The binder, a nanobody (VHH), covered a surface of strands and adjoining loops on a DUF306 domain-containing protein from a Gammaproteobacteria bacterium. Aliphatic and aromatic side chains were interspersed there with polar and charged ones. All structures and outcomes described here came from a structural model and remain plausible but untested predictions.

Target sequence: MIRYFCFSLLLFFCLNINASSLSNKSIICSTNKFTVKGGFVFTSDNTLDRYNILLNLDTGKQYIKKSSHCYTLINNEYAITEKSIDKGCGKPNSYIDSNSLEYMMLFDEYMLSANCSLFDGDLIEAINNSLIK

Starting nanobody: QVQLQESGGGLVQAGGSLRLSCAASAALSSNANVGWYRQAPGKERAAAAAAGGGGGTYAADSVKGRFTISRDNAKNTVYLQMNSLKPEDTAVYYCAAQPEGGLGFEYWGQGTQVTVSS

Structure prediction before any mutation:
């Protein structure tokens, strides 16, 4: 049951009630509506797990690699660190827009992007079902 | 955005050879993974051959010894040399690339038809 206290002289209080968080939520990402490219699990307010699809050159099969990273919500974007938590996090190199859930990673000559959406289910199973065997 | 364009497909008699080419519209890192996937009629798309940024290569058991992947990074081009072709090699062949740091294979060509007649 949600109670509204909008009669406070501090309108700032109402804005804080509407703040969103992805903590404990998962998102699944694709380059179009039908091609899954990976996903993220927001494990806390400042940490997440990133799931990448890689190719095993000994077997020719795709597999999922998990890495844990720091993130910060800045200017309506989740800024995700290049280095994993066990390597000190460091500076961000990729971003998720907090409203659209568009993922972007910038390189010198090109940009990688994906559209992500909230996912309610087993993220690893969903990504595994999309792999090219 | 990077675009991949396949060429070199066509009709060939069994025992023949074809060389597929995949030209990229922009330089990919030498660390990018590249590959050739194929989809035969009524089957799922599967890897035929692949090359990693570290120089390792892969070929599916069904094509091992007959297909060779190579890359020319100076020309932004990936090749698939296909020898001793069999009717079961008939498929649409797709070039794909995974740049270093990407979530998965982000770039795919539109495919080129290879038909091997008996």
């Amino acid at each position: 049951m949600i109670r509204y206290f909008c009669f406070s002289l501090l309108l700032f209080f109402c804005l804080n009630i509407n703040a969103s968080s992805l903590s404990n939520k998962s998102i699944i990402c694709s380059t179009n509506k039908f091609t899954v490219k990976g996903g993220f699990v927001f494990t806390s307010d400042n940490t997440l797990d990133r799931y990448n699809i890689l190719l095993n050159l000994d077997t020719g099969k795709q597999y999922i690699k998990k890495s844990s990273h720091c993130y910060t919500l800045i200017n309506n974007e989740y800024a995700i660190t290049e280095k994993s938590i066990d390597k000190g996090c460091g500076k961000p190199n990729s971003y998720i827009d907090s409203n659209s859930l568009e993922y972007m990673m910038l390189f010198d000559e090109y940009m990688l992007s994906a559209n992500c959406s909230l996912f309610d289910g087993d993220l690893i199973e969903a990504i595994n079902n999309s792999l090219i065997k | 955005q990077v675009q991949l364009q396949e060429s070199g497909g066509g009709l060939v008699q069994a025992g023949g050879s074809l060389r597929l080419s995949c030209a990229a519209s922009a330089a990919l890192s030498s660390n990018a993974n590249v590959g050739w996937y194929r989809q035969a009629p009524g089957k799922e798309r599967a890897a035929a051959a692949a090359a990693g940024g570290g120089g390792g290569t892969y070929a599916a058991d069904s094509v091992k010894g007959r297909f060779t992947i190579s890359r020319d990074n100076a020309k932004n081009t990936v090749y698939l040399q296909m020898n001793s072709l069999k009717p079961e090699d008939t498929a649409v062949y797709y070039c794909a690339a995974q740049p270093e740091g990407g979530l998965g294979f982000e770039y795919w060509g539109q495919g080129t038809q290879v038909t091997v007649s008996s």

Numbering runs sequentially along each chain and follows no antibody scheme. Each mutant was made from, and compared with, the current lead, meaning the best nanobody up to that point.

## Mutant 1: Y58H

In the binder's CDR2, Y58 rested against target L57, T59 and G60. With histidine there, predicted affinity fell. The mutant could not be placed reliably on the target; a smaller, more polar ring may have covered this patch less well.

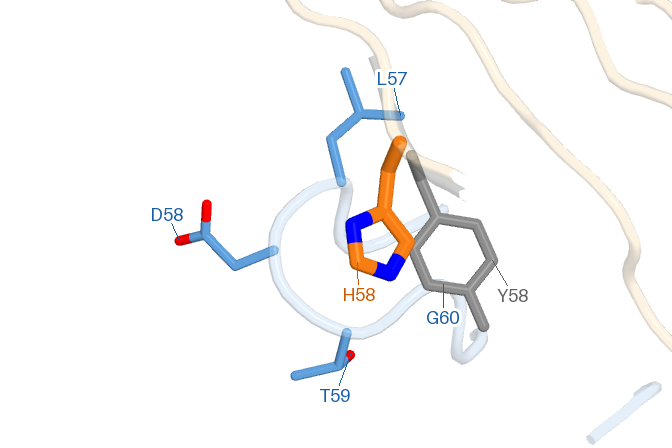
Y58H overlaid on the earlier pose near target L57, T59 and G60, with the old side chain gray, the new one orange and target residues blue. Here and below, any dashes link polar atoms that lie close in one sampled model; the discussion ignores those that don't recur across predictions.

## Mutant 2: G101S

G101 in CDR3 only grazed target N52 and M105. Serine was predicted to destabilize the complex, and no dependable binding arrangement emerged. Glycine allows backbone angles that other residues disfavor, and the loop may have needed that freedom.

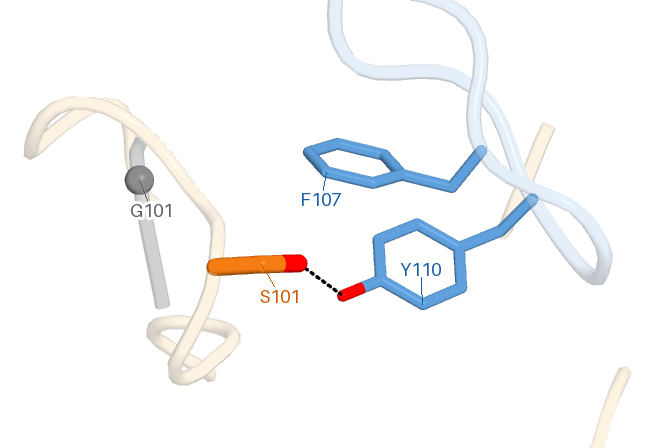
G101S with target F107 and Y110.

## Mutant 3: Q98L

The side chain of CDR3 residue Q98 hydrogen-bonded to the backbone of target I53. Computed binding went down on substitution with leucine. The mutant's position was uncertain, but a hydrocarbon side chain cannot make that bond, which probably explained the loss.

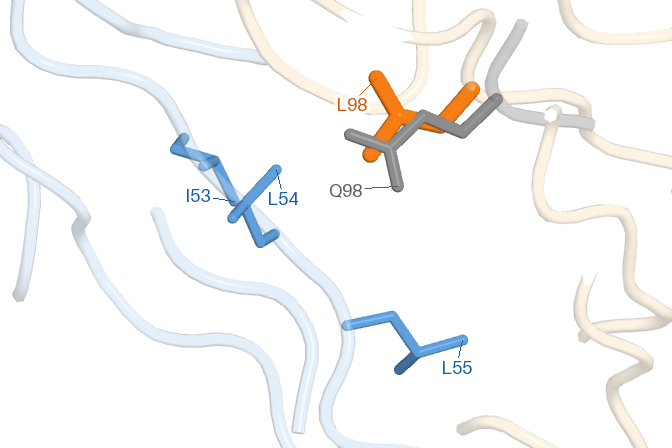
Q98L with target I53, L54 and L55.

## Mutant 4: A27N

A27 in CDR1 made only glancing contact with target E109. The modelled interface improved with asparagine, and this mutant became the current lead. N27 formed a backbone hydrogen bond with E109, and binder A26 settled against target Y110, while binder Y107 left target L112. The benefit may have come from a better seating of CDR1.

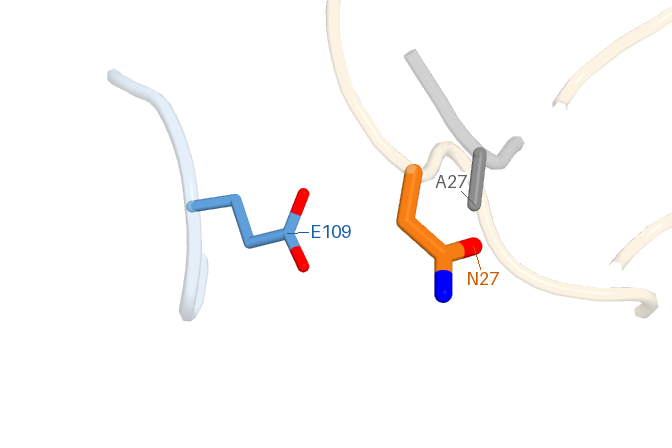
A27N with target E109.

## Mutant 5: A50Y

A50 in CDR2 lay just within reach of target L55 and L57. Predicted affinity fell sharply with tyrosine, so the substitution was not kept. Y50 leaned on L55, but binder Y107 lost its contact with target Y110. In this pose, making room for the ring may have disturbed packing elsewhere.

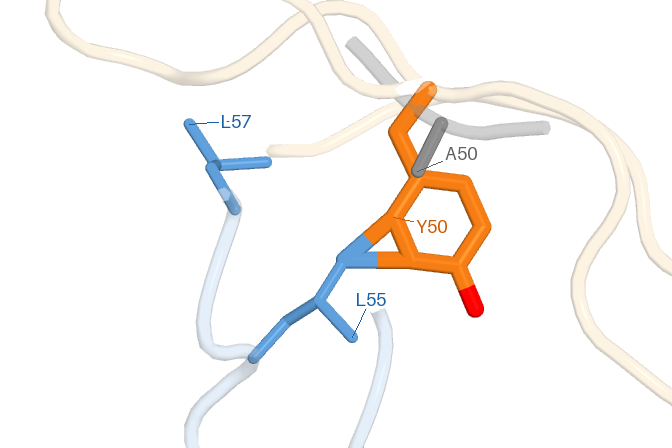
A50Y with target L55 and L57.

## Mutant 6: Y107V

In the current lead, CDR3 residue Y107 lay against target Y110. Valine was predicted to destabilize the complex severely. It made no lasting contact with the target, probably because its short, branched side chain could not span the same gap.

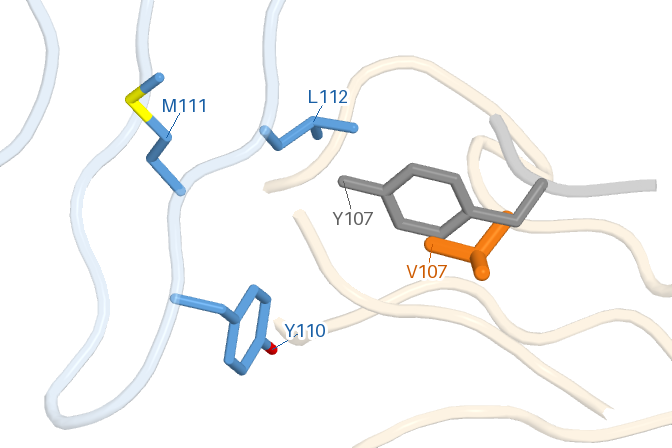
Y107V with target Y110, M111 and L112.

## Mutant 7: S29I

S29 in CDR1 had no consistent partner on the target. Computed binding went up with isoleucine, and S29I joined A27N in the current lead.

I29 had no consistent partner either, but the binder shifted. Its E100 gained packing against target F107 and a hydrogen bond to target Y110, and its L103 gained a backbone hydrogen bond to target N52. In exchange, binder N27 lost its bond to E109, and binder P99 left F107 and Y110. The effect appeared indirect, perhaps through a change in the shape of CDR1.

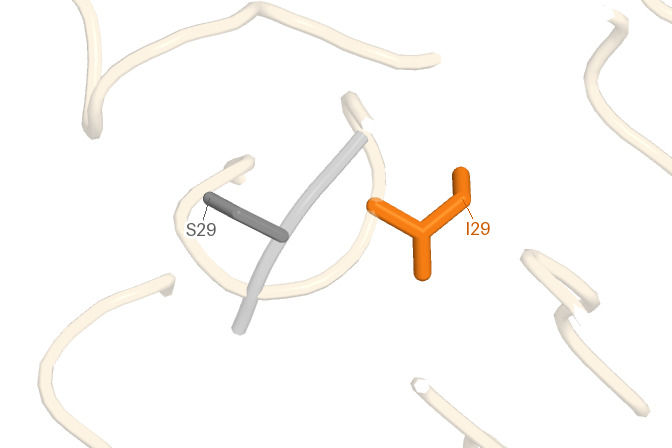
S29I, with no target residue near enough to be drawn.

## Mutant 8: A50Y

Tyrosine was tried again at binder A50, which still only brushed target L55 and L57. Predicted affinity rose, and the substitution was carried forward.

Y50 now lay against both leucines, a good nonpolar match for an aromatic ring. Binder P99 regained target F107, although binder E100 lost its hydrogen bond to target Y110. Only S29I distinguished this mutant from mutant 5, which suggested that the shifted pose had created room for the ring.

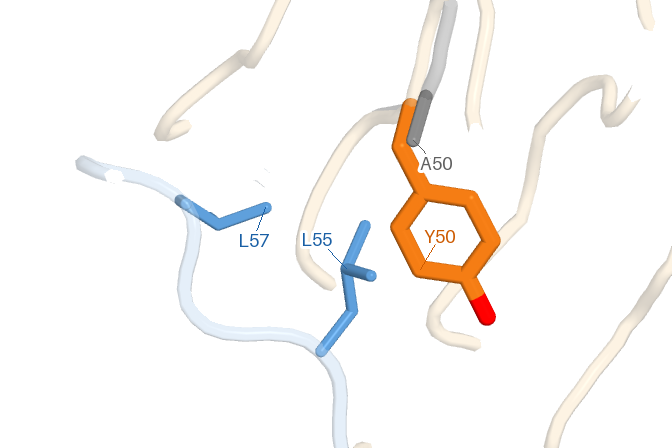
A50Y beside target L55 and L57.

## Mutant 9: F105Y

By this stage, CDR3 residue F105 occupied a pocket formed by target C29, T31, K37, G38, F40, N52, Y103 and A114. The modelled interface deteriorated badly with tyrosine. The new ring lost G38, F40 and N52, while binder E100 and W108 parted from target F107 and K33, respectively. The pocket probably lacked space for the added hydroxyl, which is also costly to bury without a partner.

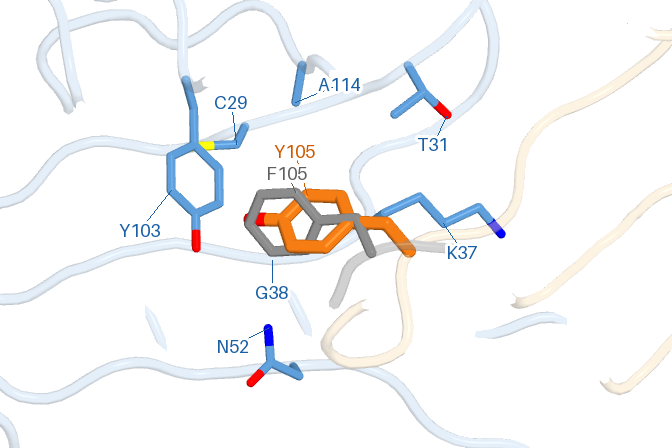
F105Y among target C29, T31, K37, G38, N52, Y103 and A114.

## Mutant 10: E106Q

E106 in CDR3 made a backbone hydrogen bond with target T31. When it became glutamine, computed binding went down steeply.

Q106 touched T31 and hydrogen-bonded to the backbone of target S113. The binder moved, gaining contacts that included a salt bridge from its E44 to target K133, but its V2, A47 and E100 lost target L112, L55 and F107, respectively. Glutamine is close to glutamate in size, so the negative charge may have helped to hold the earlier pose.

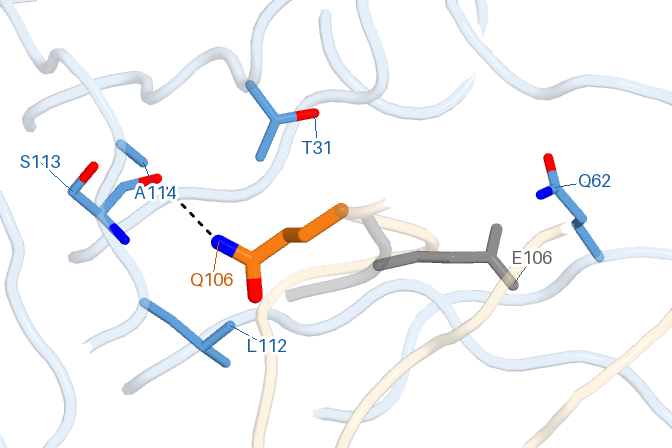
E106Q with target T31, Q62, L112, S113 and A114.

## Mutant 11: G102R

The backbone of CDR3 residue G102 hydrogen-bonded to target N52. Arginine was predicted to destabilize the complex greatly, and the model found no trustworthy placement for the mutant. A long side chain may have crowded the site or distorted the loop that presented this bond.

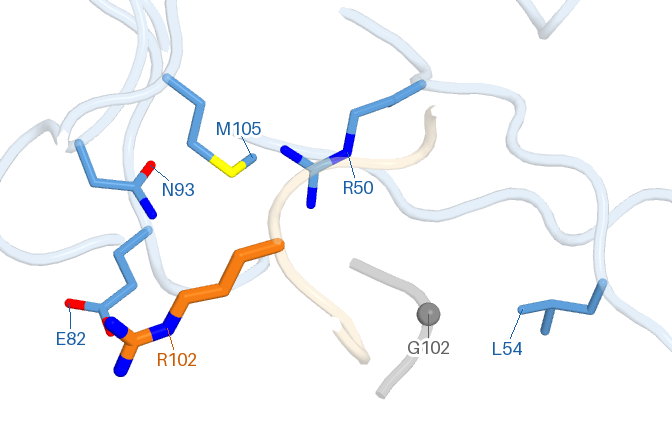
G102R overlaid on the earlier pose, with target R50, L54, E82, N93 and M105.

## Mutant 12: E106N

Binder E106, with its backbone bond to target T31, was next replaced by asparagine. Predicted affinity fell a long way. N106 merely skimmed target T31, K37 and Q62, while binder A47 lost target L55 and binder F105 lost target N52. Both neutral amides had thus fared poorly, consistent with a role for the charge, although no salt bridge from E106 was seen to support that reading.

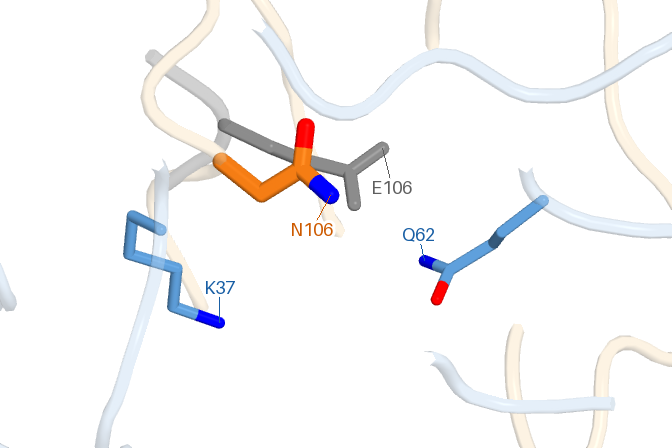
E106N with target K37 and Q62.

## Mutant 13: L28F

L28 in CDR1 sat against target Y110. With phenylalanine, the modelled interface deteriorated. F28 kept that contact, but binder E100 came away from target F107, so the bulkier ring may have nudged CDR3 without offering anything in return.

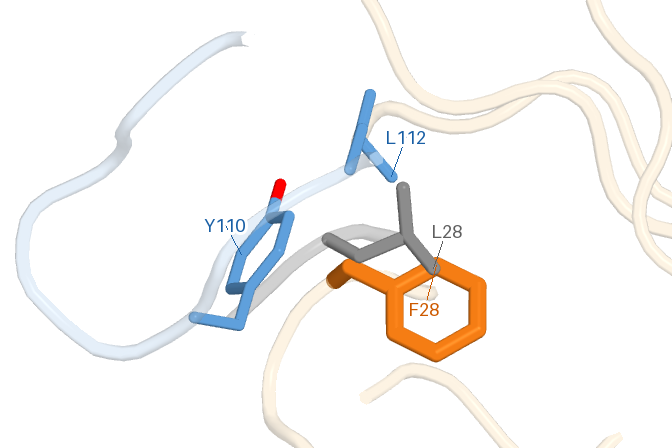
L28F with target Y110 and L112.

## Mutant 14: L103T

CDR3 residue L103 met target N52 through a backbone hydrogen bond. Threonine left computed binding about the same and was not adopted. T103 preserved the bond and added contact with target M105, evidently to little net benefit.

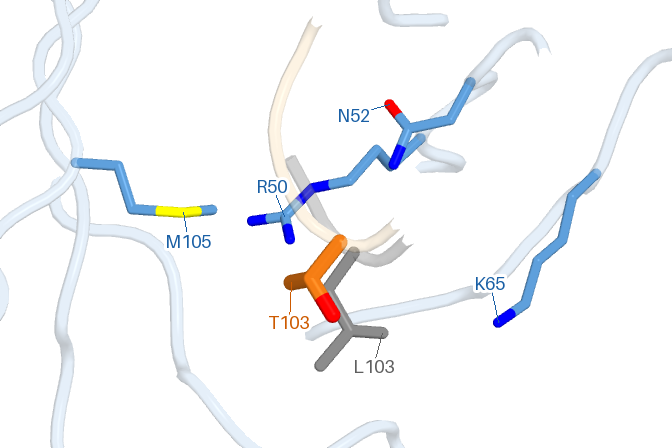
L103T with target R50, N52, K65 and M105.

## Mutant 15: Y107W

Binder Y107 now nestled against target T31, L112 and S113 and hydrogen-bonded to the S113 backbone. Tryptophan brought a large fall in predicted affinity.

W107 retained only L112, and the pose changed. New contacts, such as binder N31 with target F107, came alongside the loss of framework contacts from Q1, V2 and Y37. Taken with the valine result, this suggested that the position suited tyrosine's particular reach and, in this pose, its hydroxyl.

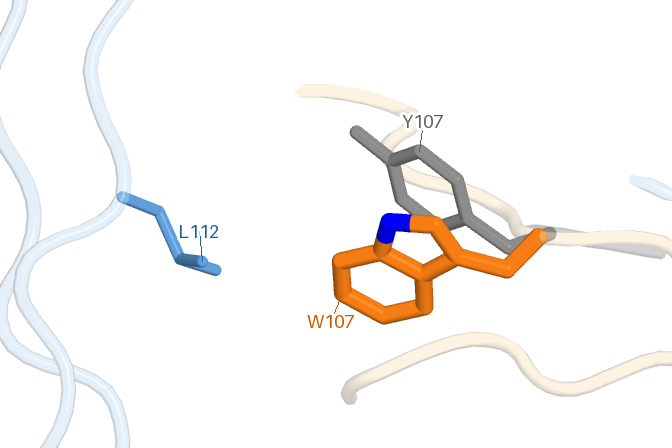
Y107W with target L112, the old binder overlaid on the new pose.

## Mutant 16: L103G

Glycine removed the side chain of binder L103, whose backbone bonded to target N52. Predicted affinity was essentially unchanged, and the current lead kept leucine. The bond survived, though binder E100, F105 and W108 lost contact with target F107, N52 and K33, respectively. As with threonine, the backbone seemed to matter more than the side chain.

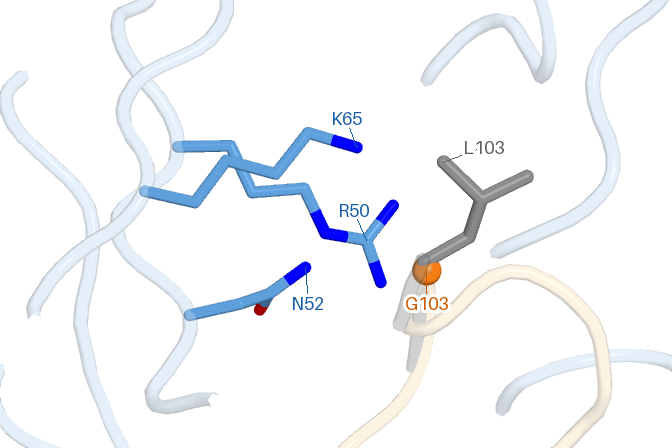
L103G with target R50, N52 and K65.

## Mutant 17: G56F

G56 in CDR2 made faint contact with target L57. Computed binding went down drastically with phenylalanine, and the binding geometry became uncertain. So light a contact did not explain the result, though the loop may have needed glycine's small size or flexibility.

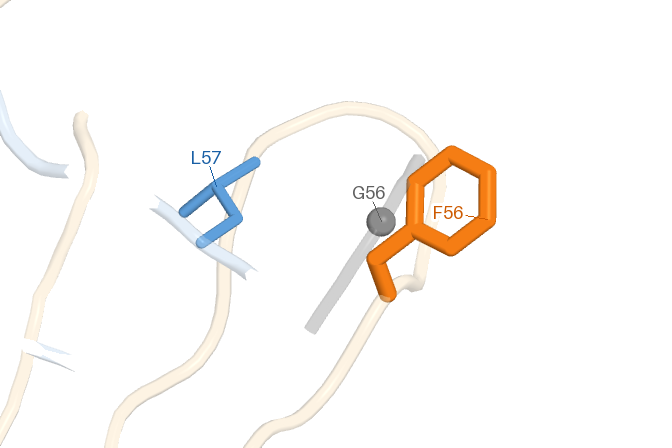
G56F with target L57.

## Mutant 18: F105W

Tryptophan replaced binder F105 in the pocket that included target C29, F40, Y103 and A114. The modelled interface deteriorated severely. W105 lost the pocket and only grazed target I53, while binder V2, A47 and E100 lost target L112, L55 and F107, respectively. Together with the tyrosine result, this implied little room for anything larger than phenylalanine.

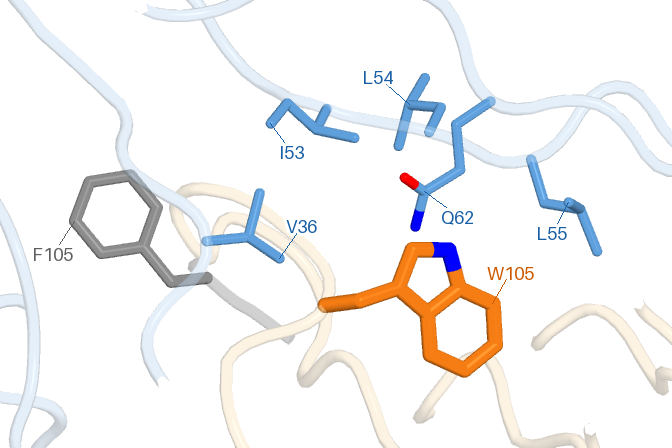
F105W with target V36, I53, L54, L55 and Q62, the old binder overlaid on the new pose.

## The resulting design

The best design was mutant 8, carrying A27N/S29I/A50Y, with a predicted affinity far above that of the starting nanobody and a confidently modelled interface.

Final sequence: QVQLQESGGGLVQAGGSLRLSCAASANLISNANVGWYRQAPGKERAAAAYAGGGGGTYAADSVKGRFTISRDNAKNTVYLQMNSLKPEDTAVYYCAAQPEGGLGFEYWGQGTQVTVSS

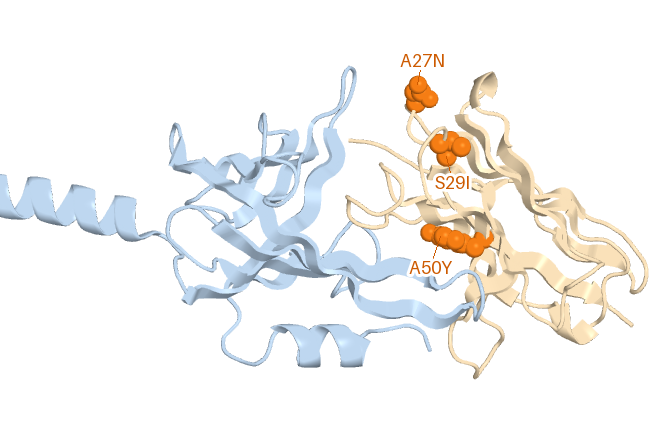
The whole final complex, with the target pale blue, the binder pale orange and the A27N/S29I/A50Y side chains as orange spheres.

## What this target wants from a binder

The predictions favored an interface built around CDR3: phenylalanine at 105 to fill the pocket, tyrosine at 107 against target L112 and S113, and glutamine at 98 to bond to the target backbone. They also favored glutamate at 106 and glycine at 101 and 102. Binder position 103, which bonded through its backbone, tolerated smaller residues.

Around that core, the model preferred tyrosines at binder 50 and 58 over the target stretch from L55 to G60, and asparagine at 27 and leucine at 28 beside target Y110. Isoleucine at binder 29 seemed to help indirectly, and tyrosine at 50 was favored only in its presence, so a rejected substitution can merit another try once the pose has moved. Framework residues Y37, R45 and W108 also covered target I132, but were never varied.

The predictions argued against enlarging the side chains at binder 28, 105 or 107, shrinking the tyrosines at 58 or 107, making 98 nonpolar, neutralizing 106, or replacing the glycines at 56, 101 and 102.